Mutations in an antibody Fv modelled against a bacterial nucleotidyltransferase

Target nucleotidyltransferase: MSIDMERLAEICRRYQVRELALFGSVLRDDFSADSDVDVLVEFEPEAFVGLVHLGHLQEDLERVVGRRVDLVPKRGLKLFVRDTVLAEAEVIYAVSH

Starting Fv, with heavy and light chains each numbered sequentially: VH: DVQLQESGPSLVKPSQTLSLTCSVTGDSISHDSWSWIRKFPGNRLEYMGFVNIGGQTGYNPSLKSRISITRDTSKNQYYLDLNSVTTEDTATYYCANLRRSYWGQGTLVTVSA VL: DIVLTQSPATLSVTPGNSVSLSCRASQSVDKYLHWYQQKSHESPRLLIKYASTLYSGIPSRFSGSGSGTDFTLSINSVETEDFGMYFCQQDEERLRTFGGGTKLEIK

All structures and binding outcomes here are computed predictions, not measurements.

1. The first mutant combines light Y32F, Y50T and R96L. In the starting baseline, Tyr32 packs against target Arg18 and Glu42, Tyr50 grazes target Arg18 and Val95, and Arg96 forms a salt bridge with target Glu46. Computed binding goes down sharply, and no reliable pose emerges. Losing the charge pair is a plausible cause, although the three effects cannot be separated.

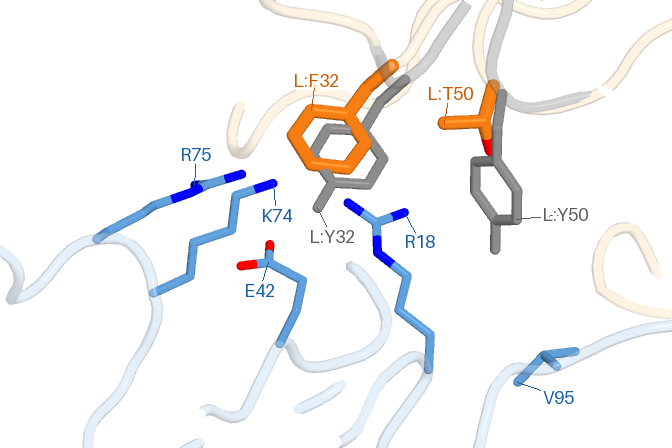
Light Y32F and Y50T near target Arg18, Glu42 and Val95, with old side chains gray, new ones orange and target residues blue. In every panel, a dashed line is a polar contact in that particular model; the text goes by what most predictions agree on, which may be fewer bonds.

2. Heavy F50K replaces a ring resting on target Glu46 and Phe48, and light E93W replaces a glutamate that only brushes target Pro45. This mutant ranks far lower. Its placement is uncertain, but lysine may be a poor substitute for aromatic packing, or tryptophan may crowd the interface.

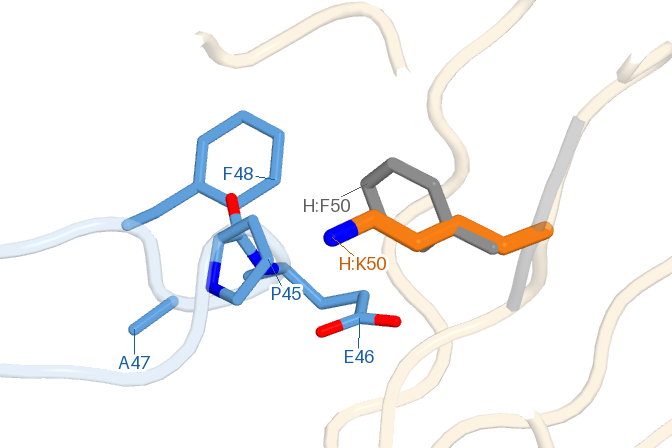
Heavy F50K beside target Glu46 and Phe48.

3. Heavy Q56E alters a residue lying against target Phe48, while light D30E lengthens the acid paired with target Lys74. Computed binding is essentially unchanged, so the baseline stays. Both contacts persist, and Glu30 also reaches target Arg82, an extra salt bridge that brings no evident net gain.

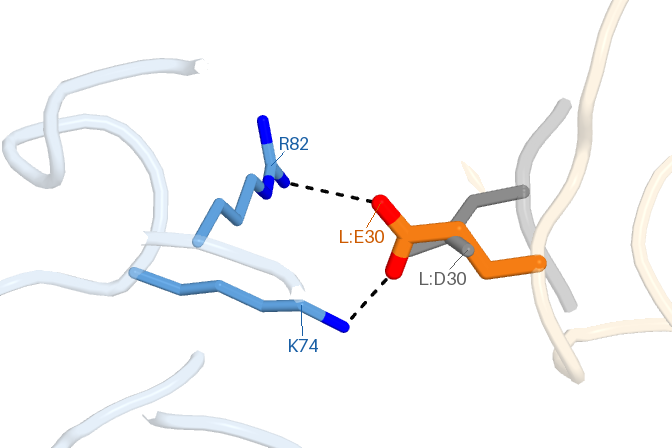
Light D30E with target Lys74 and Arg82.

4. Light Y32R, on its own, swaps out the CDR-L1 ring that packs on target Arg18 and Glu42. The mutant underperforms in silico and has no dependable pose. Arginine could in principle pair with Glu42, but it gives up aromatic packing and probably meets repulsion from target Arg18 and Lys74.

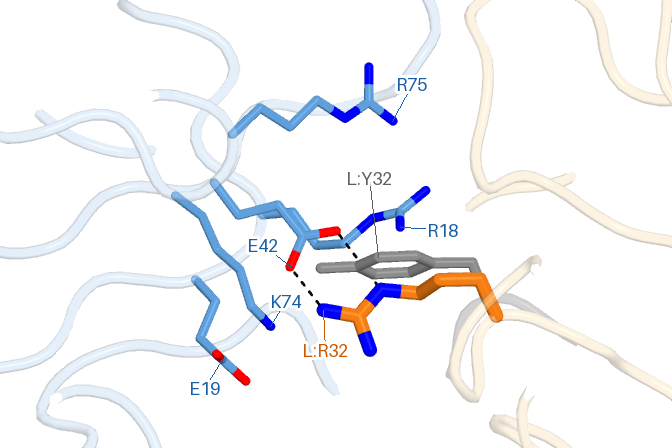
Light Y32R among target Arg18, Glu42 and Lys74.

5. Light Y55N shrinks the CDR-L2 residue lying against His97, the target's last residue. The mutant ranks about level with the baseline and is not kept. Asn55 makes no lasting contact, while light Tyr50 now packs on target Ser96. The original contact may be dispensable, or the new one may compensate.

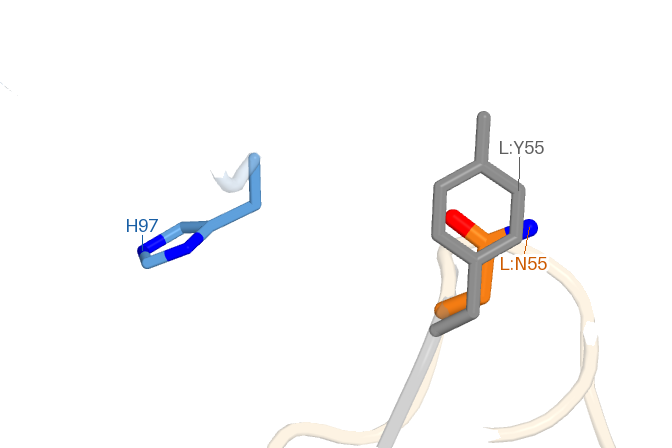
Light Y55N and target His97.

6. Light Y55L changes the same neighbor of target His97, together with heavy G58A at a position with no steady target contact. The pair is predicted to bind more tightly and becomes the baseline. Leu55 keeps the packing on His97, and Ala58 stays clear of the target. Alanine may stiffen the backbone or leucine may fit better, but the contacts do not explain the gain.

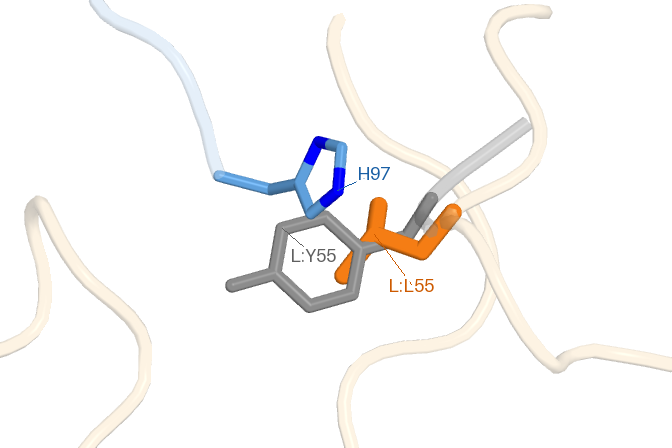
Light Y55L and target His97.

7. Heavy H31Y and D32G change two CDR-H1 residues without steady target contacts, and light L55Y restores tyrosine where leucine packs on target His97. The result is a poorer predicted binder with a shifted pose. Tyr31 meets target Arg14, Gly32 skims target Gln16, and Tyr55 loses touch. Heavy Arg99 gains a salt bridge to target Glu44, but heavy Ser33 and Ile53 lose their packing on target Glu46 and Gln16. A more flexible loop could underlie the shift.

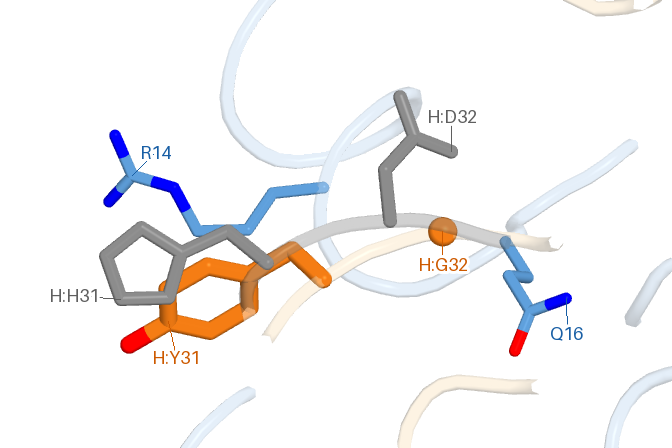
Heavy H31Y and D32G near target Arg14 and Gln16, with the old binder overlaid on the new pose.

8. Heavy R99G removes a side chain packed on target Glu44 and Val95. It accompanies light Y32L, at the ring against target Arg18 and Glu42, and light R96K, at the salt bridge to target Glu46. The mutant ranks far lower, with no well-defined pose. Lysine preserves the charge, but disturbing three contact sites at once is probably too much.

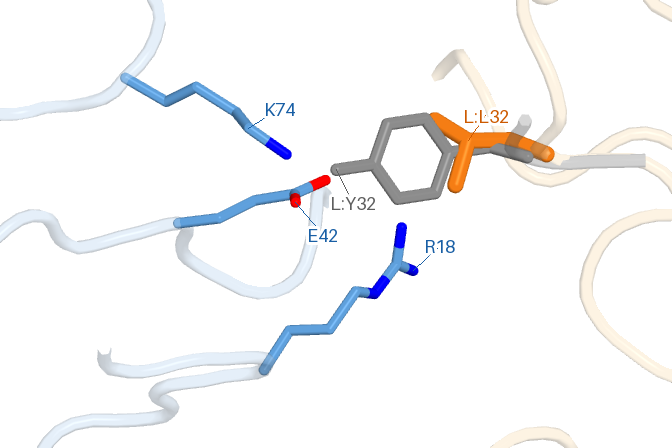
Light Y32L with target Arg18, Glu42 and Lys74.

9. Heavy H31Y, at a position still off the target, is paired with light D91S. Asp91 holds target Arg18 through a salt bridge and a backbone hydrogen bond, and packs on target Pro45. Computed binding goes down. Ser91 still hydrogen-bonds to Arg18 but loses the charge pairing and the Pro45 contact. Because Tyr31 makes no steady contact, the missing acid is the likelier cause.

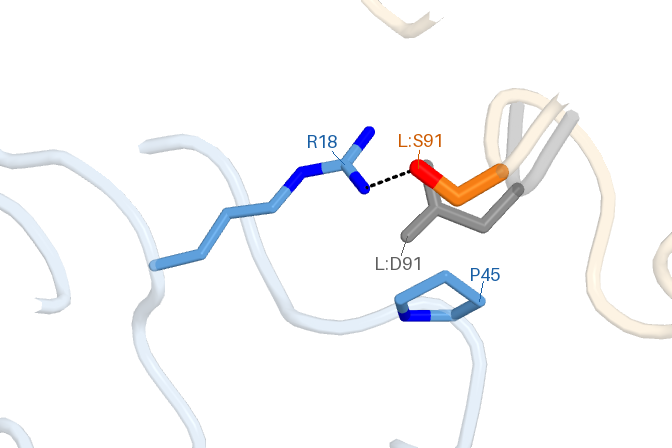
Light D91S with target Arg18 and Pro45.

10. Heavy D32G alone removes an aspartate that has no steady contact with the target. The mutant is predicted to bind far more weakly, and its pose is unresolved. No lost contact accounts for this. Aspartate may help shape CDR-H1, whereas glycine allows many backbone conformations.

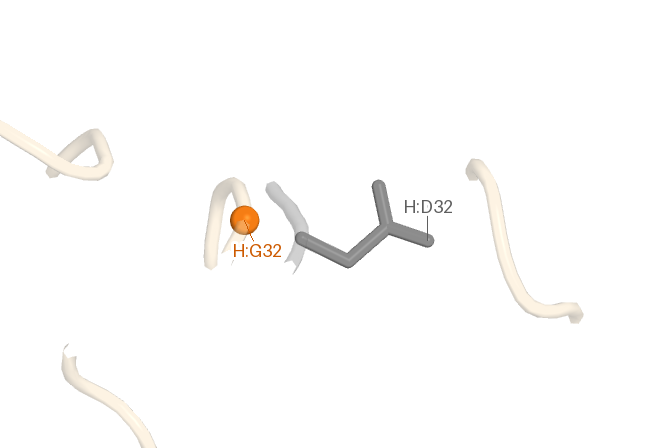
Heavy D32G, with no target residue close enough to be drawn.

11. Heavy I53M changes a residue packed on target Gln16, heavy R100Q one that grazes target His97, and light K49R a framework lysine hydrogen-bonded to the backbone of target Val95. This mutant outperforms the baseline in silico and replaces it. Met53 keeps the Gln16 packing, Gln100 sits free, and Arg49 brushes Val95 and His97. Light Tyr32 gains a hydrogen bond to target Lys74, although heavy Arg99 approaches the like-charged target Arg13. The fit may improve through small adjustments, with no single mutation clearly responsible.

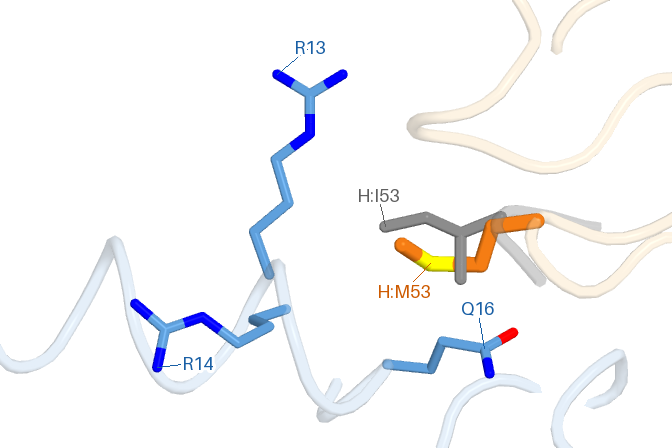
Heavy I53M beside target Arg13, Arg14 and Gln16.

12. Light L55I exchanges the leucine on target His97 for its isomer. Computed binding holds roughly steady, and leucine is retained. Isoleucine packs on the same histidine, suggesting that side-chain branching matters little here.

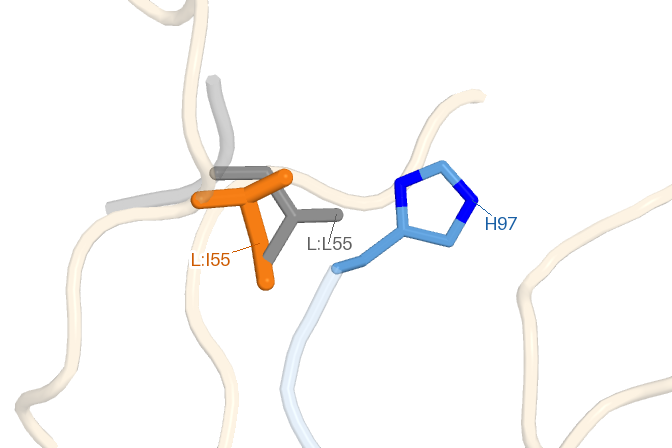
Light L55I and target His97.

13. Heavy H31Y is now made alone, where histidine lightly touches target Arg13. The mutant is a better predicted binder and becomes the baseline. Tyr31 itself only grazes Arg13, but heavy Asp32 now packs on that arginine and heavy Ser33 hydrogen-bonds to target Gln16. Heavy Arg99 leaves Arg13 and bonds to the backbone of target Val17. Tyrosine thus seems to help by settling its neighbors. In mutants 7 and 9, the accompanying mutations or the different baseline may have masked this effect.

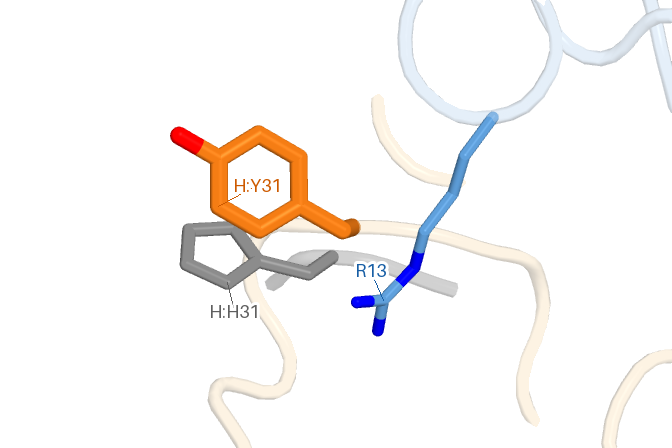
Heavy H31Y and target Arg13.

14. Heavy D32G removes what is now a salt bridge to target Arg13, and heavy M53L alters packing on target Arg14 and Gln16. Light E92V replaces an acid that holds target Arg75 by a salt bridge and a backbone hydrogen bond. Computed binding goes down steeply, and the pose moves. All three new residues make only glancing contacts, and the salt bridge from light Asp30 to target Lys74 also disappears. Removing acids from both chains probably loosens the hold on the target's basic residues.

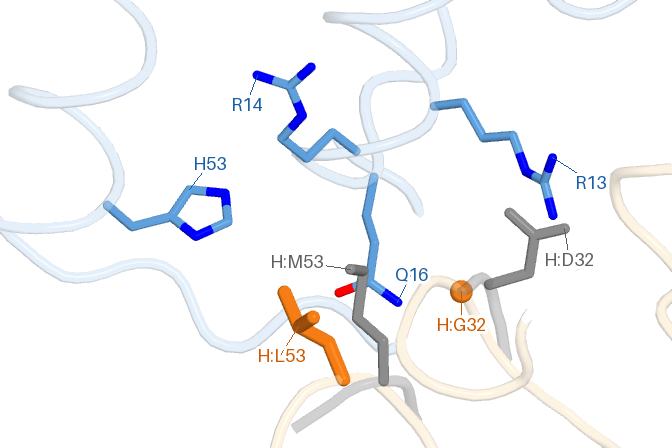
Heavy M53L and D32G near target Arg13, Arg14, Gln16 and His53.

15. Heavy N52S shortens a residue hydrogen-bonded to the backbone of target Glu46, heavy Q56V changes one packed on target Phe48, and light L54V lies off the interface. The mutant ranks lower. Ser52 bonds to target Gln16 instead, Val56 merely brushes Glu46, and Val54 remains out of contact. Heavy Phe50 also loses Phe48, so the shorter CDR-H2 side chains appear to cover this target loop less well.

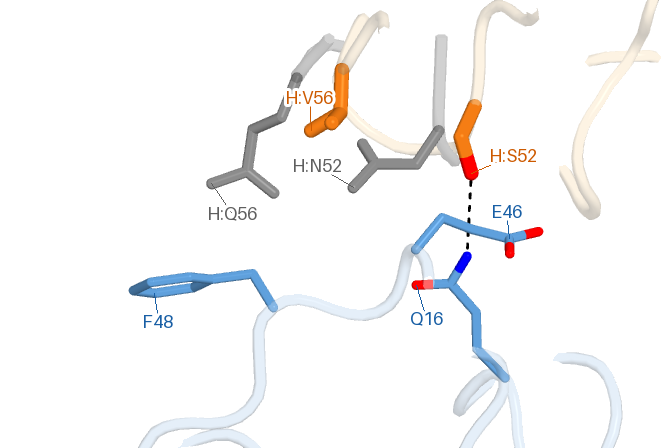
Heavy N52S and Q56V with target Gln16, Glu46 and Phe48.

16. Light D30P replaces the partner of target Lys74, and light R96E reverses the charge that bridges target Glu44 and Glu46. This is a much poorer predicted binder, with no credible pose. Glu96 would face two acids, while proline gives up a salt bridge and constrains CDR-L1. Either could be responsible.

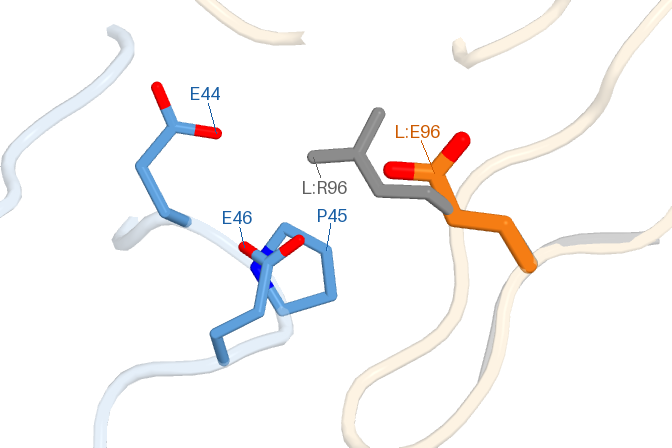
Light R96E overlaid on the baseline pose, near target Glu44, Pro45 and Glu46.

17. Heavy D32N neutralizes the acid paired with target Arg13, and light L55F enlarges a residue that now only skims target His97. The mutant underperforms in silico. Phe55 packs on target Ser96 and His97, but Asn32 retains little contact with Arg13. Hydrogen bonds from heavy Ser33 to target Gln16 and from light Tyr50 to target Arg18 vanish. The lost charge probably outweighs the added packing, although neither mutation is tested alone.

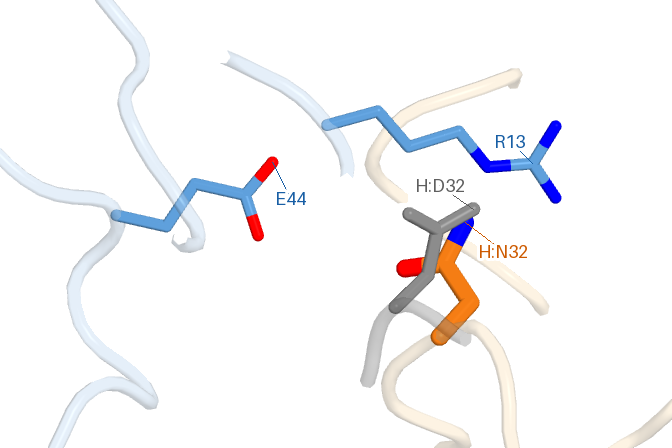
Heavy D32N with target Arg13 and Glu44.

Mutant 13 is the best design overall and is predicted to bind far more tightly than the starting Fv, with a confidently modelled interface. It carries heavy H31Y, I53M, G58A and R100Q and light K49R and Y55L.

Final sequence: VH: DVQLQESGPSLVKPSQTLSLTCSVTGDSISYDSWSWIRKFPGNRLEYMGFVNMGGQTAYNPSLKSRISITRDTSKNQYYLDLNSVTTEDTATYYCANLRQSYWGQGTLVTVSA VL: DIVLTQSPATLSVTPGNSVSLSCRASQSVDKYLHWYQQKSHESPRLLIRYASTLLSGIPSRFSGSGSGTDFTLSINSVETEDFGMYFCQQDEERLRTFGGGTKLEIK

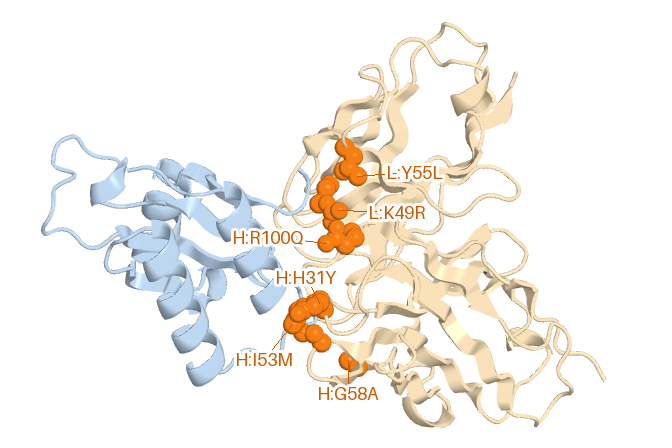
The final complex, with the target pale blue, the binder pale orange and side chains that differ from the start as orange spheres.

The predictions favor a binder that matches this target's charges site by site. Acids at heavy 27 and 32 meet target Arg13, and those at light 30, 91 and 92 meet target Lys74, Arg18 and Arg75. In return, light Lys31 pairs with target Glu19, while light Arg96 and heavy Arg99 cover target Glu44 and, for Arg96, Glu46.

The favored packing uses light Tyr32 against target Arg18 and Glu42, and heavy Phe50, heavy Gln56 and light Arg94 around target Phe48. Heavy Asn52 hydrogen-bonds to the backbone of the same loop. Tyrosine at heavy 31 is the only individually demonstrated gain in computed binding, while light 55 tolerates varied side chains.

The predictions argue most directly against glycine at heavy 32 and arginine at light 32. Evidence from combined mutations also discourages neutralizing the paired acids, replacing light Arg96 or shortening the CDR-H2 side chains that face target Glu46 and Phe48.